User: The target is a FabA domain protein from Teredinibacter turnerae.

Target sequence: MLIQYQQVSAEHPCFAGHFPGNPLVPGALLLSWVAAYFQVASAGELVAIKNAKFLRPVRPGDQLTYEFDVKSGRPSTGTVRPEAVETQLPENVFLDGAGVGKFSVLITGSAAVVVATGSFEYRA

Starting nanobody, numbered sequentially along the chain: QVQLVESGGGLVQAGGSLRLSCAASGSISSNNWSGWYRQAPGKQRELVATINNYGSTDYADSVKGRFTISRDNAKNTVYLQMNSLKPEDTAVYYCRHRTLRDGTLYDYWGQGTQVTVSS

The two are predicted to dock like this:
Amino acid sequence: MLIQYQQVSAEHPCFAGHFPGNPLVPGALLLSWVAAYFQVASAGELVAIKNAKFLRPVRPGDQLTYEFDVKSGRPSTGTVRPEAVETQLPENVFLDGAGVGKFSVLITGSAAVVVATGSFEYRA
Amino acid sequence: QVQLVESGGGLVQAGGSLRLSCAASGSISSNNWSGWYRQAPGKQRELVATINNYGSTDYADSVKGRFTISRDNAKNTVYLQMNSLKPEDTAVYYCRHRTLRDGTLYDYWGQGTQVTVSS
């Protein structure tokens, strides 16, 4: 599973006019971030997002975690022992062609909250 | 604007070793991915080795156990240690660096360095 982190800037221009008194990240922008964070995590190119669901709003200052589960690549060979370690490093993945996957976006804090999910198609 | 400069290529006999370097000139965010690709004449460019922003690595099956990617963040440099070289490793090697700034992806490629492995 590929994992990426983002702090949503409170000064991000998307909040101007969206919405006064209730600033929210637009769903289309959040999907563009999903694509960008997948691409910086893997060297893949995201060619389609499907079945996107927006479960909770994303707000200024939120800490986001992106999780990508890639189905047609081989698992990373990075060494992860099955010991229970809270600081376990995120896996890498080697993309060698086209495939599909699923994503989740979470707000991370005292309890993680899923804010968006979906599936995607990629090429290497 | 970031520029990537590869070095360390050359001619080597089969069984030999080379170390490629990819130095980045300019500002690089902490949220980045680096990789090495190669392209032999008449073939498509292929991904050889990757290192993510957490230092986790992966390799093409054809080079696993022989090649090692590493990164020195203080020098903004990514390395490829190539051991037990074979004539089939002859190619132009390119480094690639992807980074995010304010949600925007920047995708940089080096100009390439020739590696030639003689039998």

Advisor: All structures and outcomes here come from computational prediction, and none is measured in a lab.

User: The first step puts leucine in place of the binder's Asn52 and tryptophan in place of Gly103. Is this variant a weaker or stronger partner?

Advisor: Apparently neither, as predicted, so the baseline stays. In CDR2, Leu52 keeps asparagine's contact with target Asn92 and adds Ala41. In CDR3, Trp103 rests against target His12 and Trp33, where glycine made little contact. Hydrogen bonds come and go elsewhere, so gains and losses may cancel.

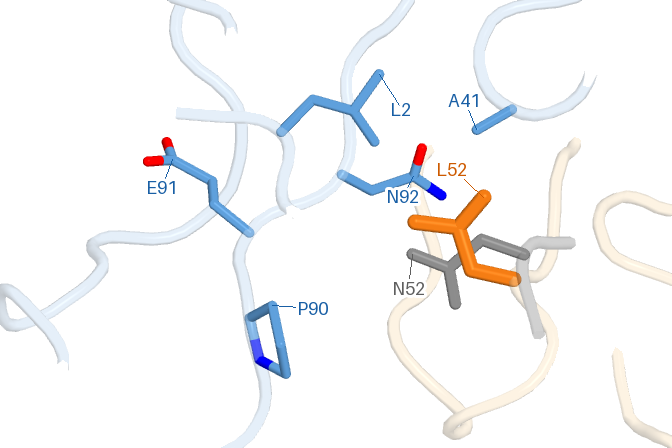
Leucine in place of Asn52 near target Ala41 and Asn92, with the old side chain gray, the new one orange and target residues blue. Here and below, any dashes link polar atoms that lie close in one sampled model; a bond that most other predictions lack is treated as absent in the text.

User: Does asparagine in place of Arg96 improve binding, or is it a liability?

Advisor: It's a large predicted liability. This CDR3 arginine only grazes target Ala43, yet the variant has no reliable placement on the target. So faint a contact doesn't explain the loss.

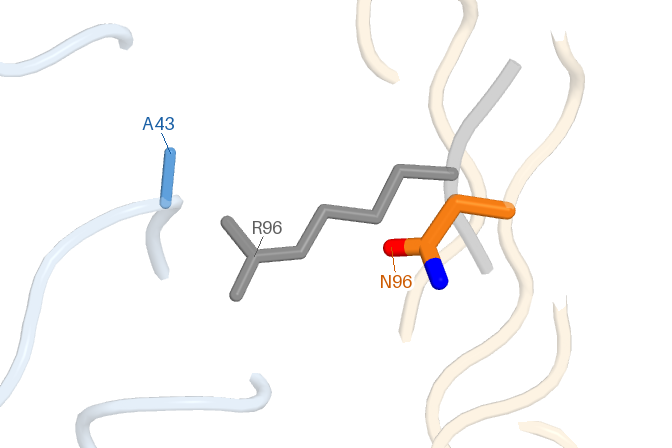
Asparagine in place of Arg96, beside target Ala43.

User: With glutamine in place of the binder's Trp33, does binding go down?

Advisor: Yes, it is predicted to fall. This CDR1 tryptophan lies across target Val40 through Ala43. Glutamine hydrogen-bonds to the Ser42 backbone but gives up both alanines, and the salt bridge from binder Asp61 to target Arg74 disappears. The broad ring probably covers this stretch better.

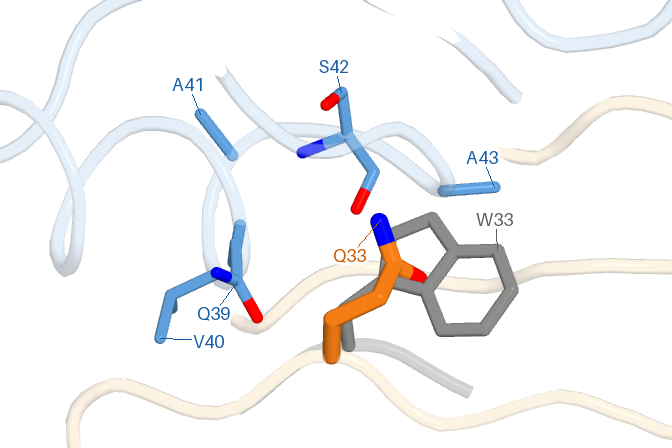
Glutamine in place of binder Trp33, with target Gln39 through Ala43.

User: Do tryptophan in place of Asn52 and valine in place of Thr57 make a weaker or stronger partner?

Advisor: Weaker, the prediction suggests. Trp52 adds hydrogen bonds to target Asn92 and the Val40 and Ala41 backbone, while Val57, like threonine, only skims the target. However, binder Thr50 and Asn53 lose their bonds to target Asn92 and Gln4. The larger ring may unsettle its CDR2 neighbors.

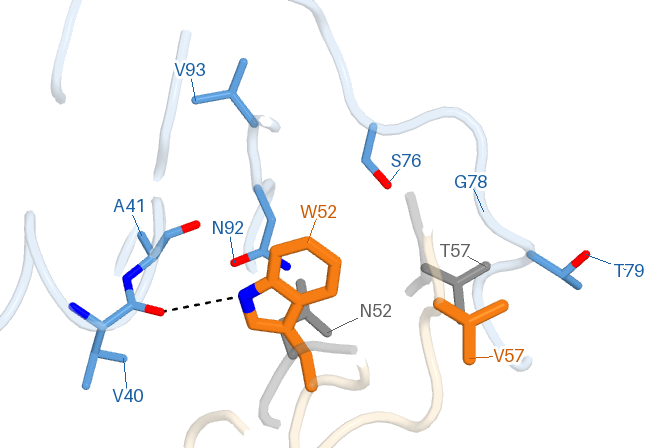
Tryptophan in place of Asn52 and valine in place of Thr57, near target Val40, Ala41, Ser76 and Asn92.

User: Do tryptophan in place of Tyr54 and glutamine in place of Arg98 help or hurt?

Advisor: They hurt predicted binding badly, leaving no trustworthy complex. Tyr54 in CDR2 sits against target Tyr5 and Pro90, and Arg98 in CDR3 hydrogen-bonds to the backbone of target Gln39, Ala43 and Gly44. Shorter, neutral glutamine may serve those backbone oxygens poorly, but either substitution could be responsible.

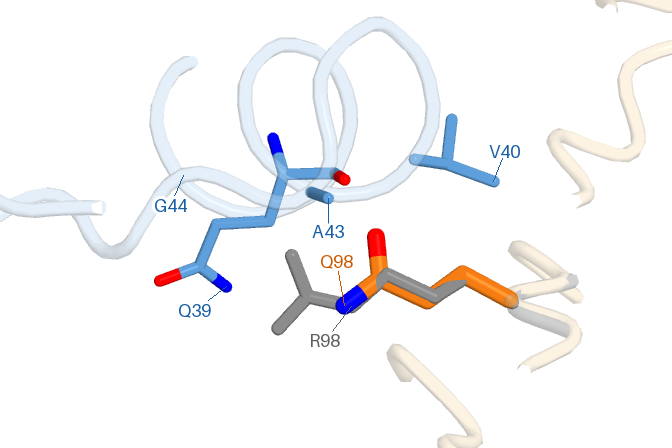
Glutamine in place of Arg98, laid onto the earlier pose near target Gln39, Ala43 and Gly44.

User: Does binding drop with isoleucine in place of Asn31 and tryptophan in place of Asp58?

Advisor: Yes, a drop is predicted. Asn31 in CDR1 is only lightly engaged, whereas Asp58 in CDR2 hydrogen-bonds to target Thr77 and contacts Phe94. The variant's placement is too uncertain to give new contacts, so crowding at 58 is only a guess.

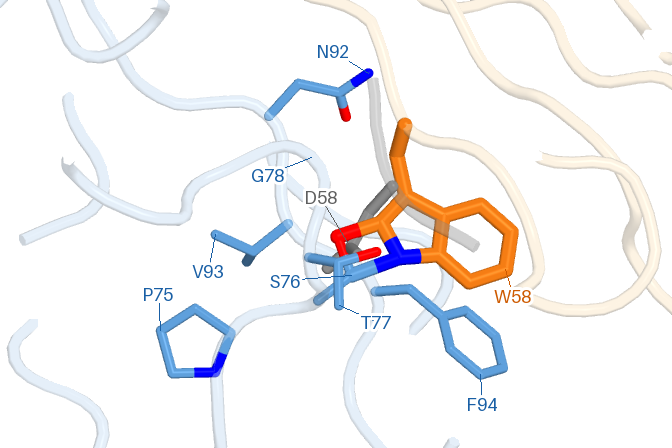
Tryptophan in place of Asp58, near target Ser76, Thr77 and Phe94.

User: Is the variant with aspartate in place of Gly103 a weaker or stronger partner?

Advisor: Much stronger, by prediction, and it becomes the baseline. Glycine only brushes target Trp33 and Ala36. Aspartate nestles against that tryptophan and hydrogen-bonds to both it and target His12. Both rings can donate hydrogen bonds to a carboxylate, which likely explains the gain.

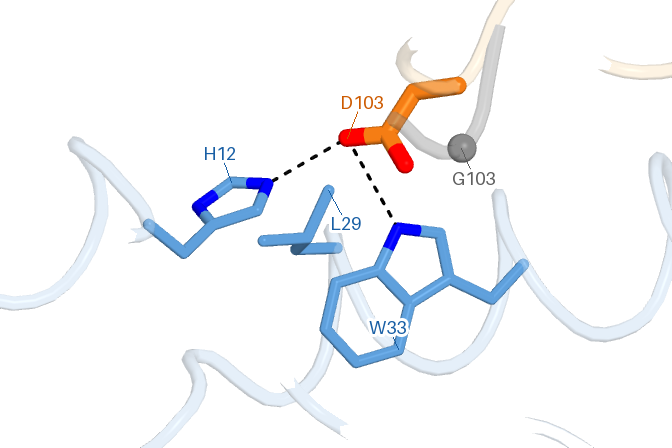
Aspartate in place of Gly103, with target His12, Leu29 and Trp33.

User: Are proline in place of the binder's Trp33 and glycine in place of Ser56 an improvement or a liability?

Advisor: A severe predicted liability, with no dependable binding arrangement. The tryptophan covers target Ala41 through Ala43, and Ser56 makes a backbone hydrogen bond to target Asn92. Proline removes the aromatic surface and restricts the backbone, while glycine may loosen CDR2. Either could contribute.

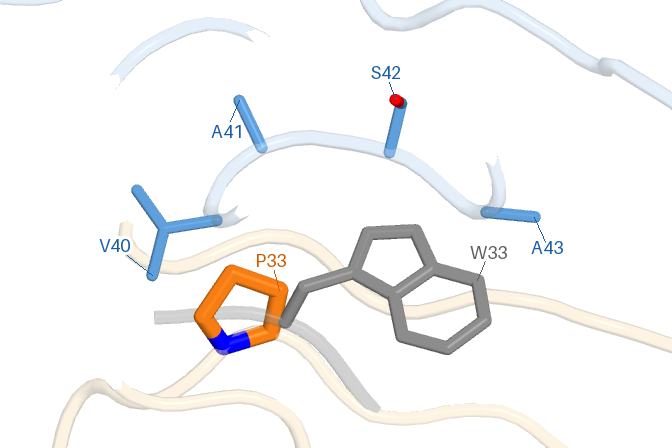
Proline in place of binder Trp33, laid onto the earlier pose beside target Val40 through Ala43.

User: After putting phenylalanine in place of Asp58, does binding go down?

Advisor: Yes, predicted binding declines. Aspartate hydrogen-bonds to target Thr77. Phenylalanine cannot, and settles against target Thr79, Asn92, Val93 and Phe94, while binder Thr50 loses touch with Phe94. This spot seems to suit a bulky ring poorly, even beside an aromatic partner.

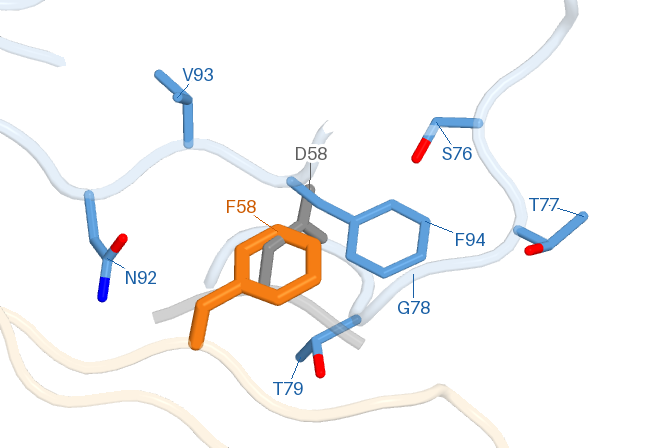
Phenylalanine in place of Asp58, near target Thr77, Thr79, Val93 and Phe94.

User: Do serine in place of Asp58 and lysine in place of Arg98 give a weaker or stronger partner?

Advisor: Stronger, the modelling suggests, and both join Asp103 in the baseline. Ser58 gives up the bonds to target Thr77 but still touches Phe94. Lys98 preserves arginine's hydrogen bonds to the backbone of target Gln39, Ser42, Ala43 and Gly44, as suits another long, positive side chain. Binder Trp33 and Tyr54 also gain contacts. Neither substitution can be credited alone.

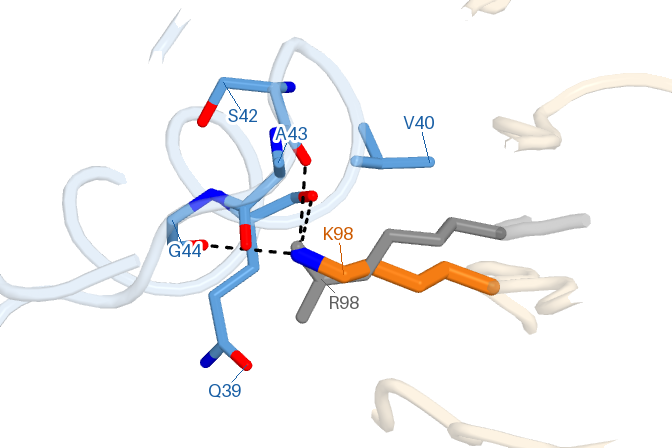
Lysine in place of Arg98, with target Gln39, Ser42, Ala43 and Gly44.

User: Do histidine in place of Asn52 and asparagine in place of Ser56 improve binding or harm it?

Advisor: They harm it in the prediction. His52 hydrogen-bonds to the backbone of target Ala41, which Asn52 hardly reaches, and Asn56, like serine, bonds to target Asn92. But binder Trp33 leaves target Val40, and binder Asn53 releases target Gln4. Those losses may outweigh the new bond.

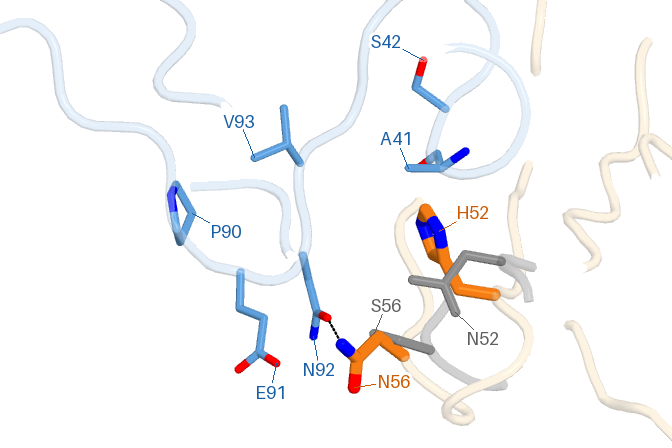
Histidine in place of Asn52 and asparagine in place of Ser56, near target Ala41, Glu91 and Asn92.

User: Does binding fall with glutamine in place of the binder's Trp33 and aspartate in place of Ser58?

Advisor: Yes, it is expected to fall. Asp58 regains its bonds to target Thr77, but Gln33 misses target Ala43, and binder Asp103 loses its bonds to target His12 and Trp33. Glutamine was unfavorable alone earlier, so it plausibly contributes here.

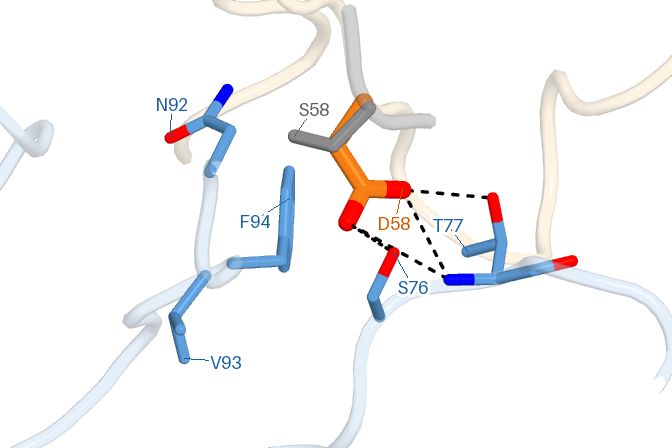
Aspartate in place of Ser58, near target Ser76, Thr77 and Phe94.

User: Does arginine in place of the binder's Trp33 make a weaker or stronger partner?

Advisor: Far weaker, the prediction indicates. Arginine hydrogen-bonds to target Asn92 and the backbone of Val40 through Ser42, but loses tryptophan's contact with Ala43. Binder Lys98 also loses its bonds to the backbone of target Gln39 and Ser42. As with glutamine, polar bonds seem a poor replacement for the ring.

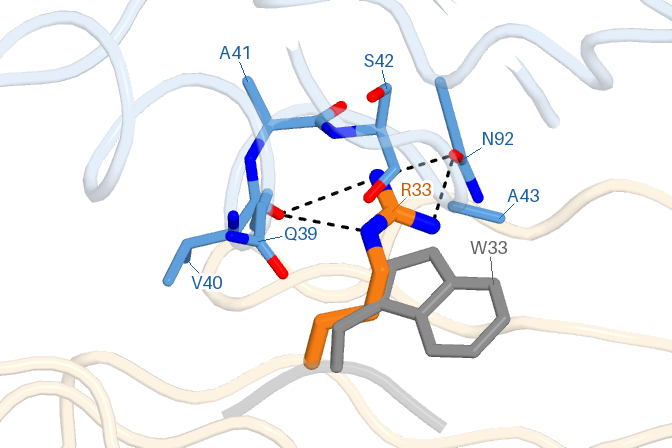
Arginine in place of binder Trp33, with target Val40, Ala41, Ser42 and Asn92.

User: Do valine in place of Tyr54 and isoleucine in place of Leu105 improve binding, or are they a liability?

Advisor: They improve predicted binding, and both enter the baseline. Val54 keeps nonpolar contact with target Tyr5, giving up Gln4, Pro90 and a hydrogen bond. Ile105 in CDR3 stays on target Gln39 and trades Val40 for Ala36. Binder Trp33 and Asn52 gain bonds to the backbone of target Ser42 and Ala41, respectively. The pair may let the loops seat better.

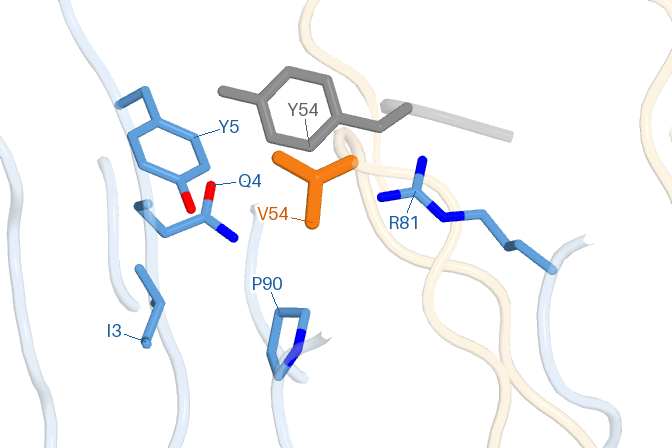
Valine in place of Tyr54, near target Gln4, Tyr5 and Pro90.

User: With leucine in place of Ser58 and valine in place of Leu100, does binding go down?

Advisor: Yes, sharply in the prediction. Leu58 spreads beyond target Phe94 to Ser76, Asn92 and Val93, while Val100 in CDR3 leaves target Ala36 and Tyr37 for Val40. The binder shifts, and its Trp33 and Asn52 lose their recently gained bonds. Bulk at 58, shorter reach at 100, or both may be responsible.

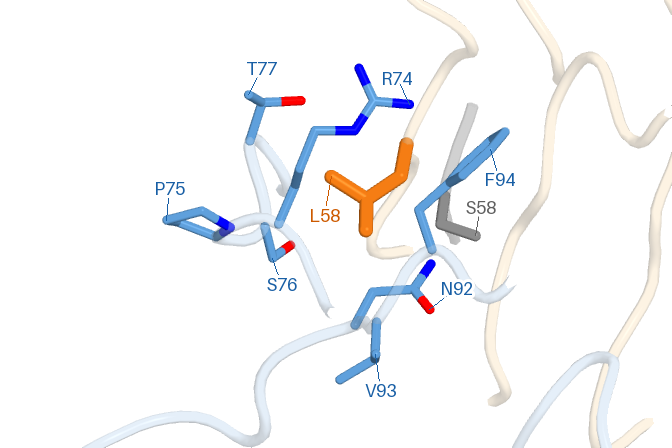
Leucine in place of Ser58, near target Ser76, Asn92, Val93 and Phe94.

User: Does alanine in place of Ile105 give a weaker or stronger partner?

Advisor: Weaker, as modelled. Alanine still touches target Ala36 and Gln39, but offers less nonpolar surface to that helix. Binder Trp33 and Asn52 again lose their bonds to the target backbone, suggesting that a larger side chain helps seat the binder.

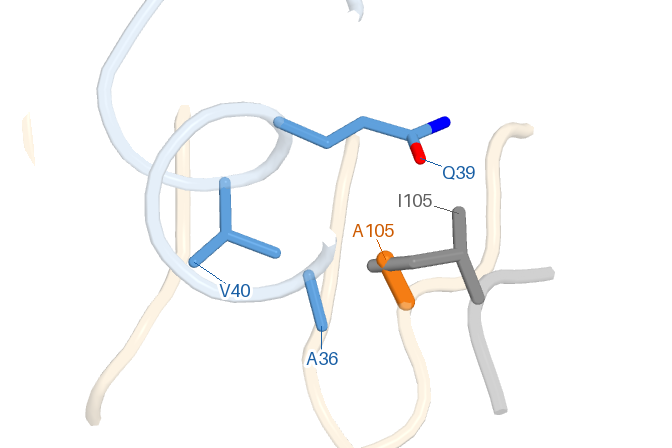
Alanine in place of Ile105, with target Ala36, Gln39 and Val40.

User: Is phenylalanine in place of Arg96 an improvement or a liability?

Advisor: A large predicted liability, with no credible complex. Arginine's faint contact with target Ala43 again offers little explanation. Since polar and aromatic replacements both fare badly, its charge or its support of CDR3 may matter.

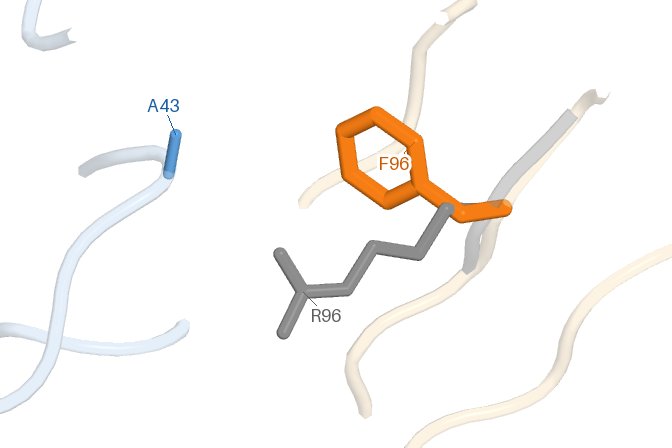
Phenylalanine in place of Arg96, laid onto the earlier pose beside target Ala43.

User: Which design is best overall, and what does this target want?

Advisor: The best carries Val54, Ser58, Lys98, Asp103 and Ile105. It is predicted to bind far better than the start, with a confidently modelled interface.

Final sequence: QVQLVESGGGLVQAGGSLRLSCAASGSISSNNWSGWYRQAPGKQRELVATINNVGSTSYADSVKGRFTISRDNAKNTVYLQMNSLKPEDTAVYYCRHKTLRDDTIYDYWGQGTQVTVSS

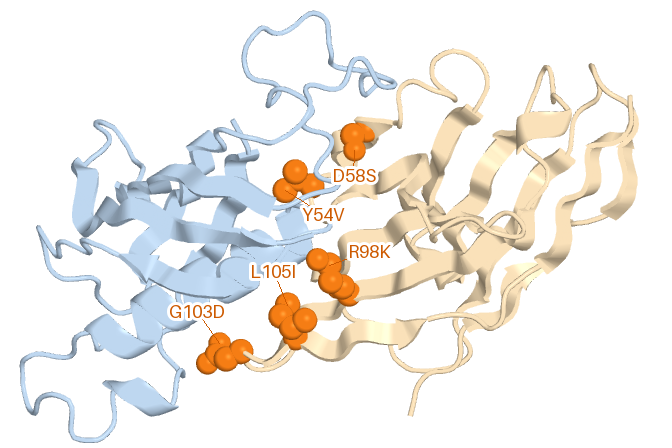
The whole final complex, with the target pale blue, the binder pale orange and side chains that differ from the start as orange spheres.

The predictions favor gripping the target's Val40 through Gly44 stretch with tryptophan at binder position 33 and a long, positive side chain at 98, supported by Asn52 and Asn53. They favor aspartate at 103, facing target His12 and Trp33, the clearest gain from a single substitution. Along the target helix around Ala36, they favor sizable aliphatic side chains, as in Leu100 and Ile105.

The best design also sets Val54 against target Tyr5 and a small Ser58 beside target Phe94, though each arrives with another substitution. From the framework, binder Leu47 and Ala60 contact Phe94, and Asp61 pairs with target Arg74.

The predictions argue against replacing the binder's Trp33 or Arg96, putting bulky hydrophobic residues at 58, or trimming 105 to alanine. They also give little reward for new hydrogen bonds that come at the expense of established contacts nearby.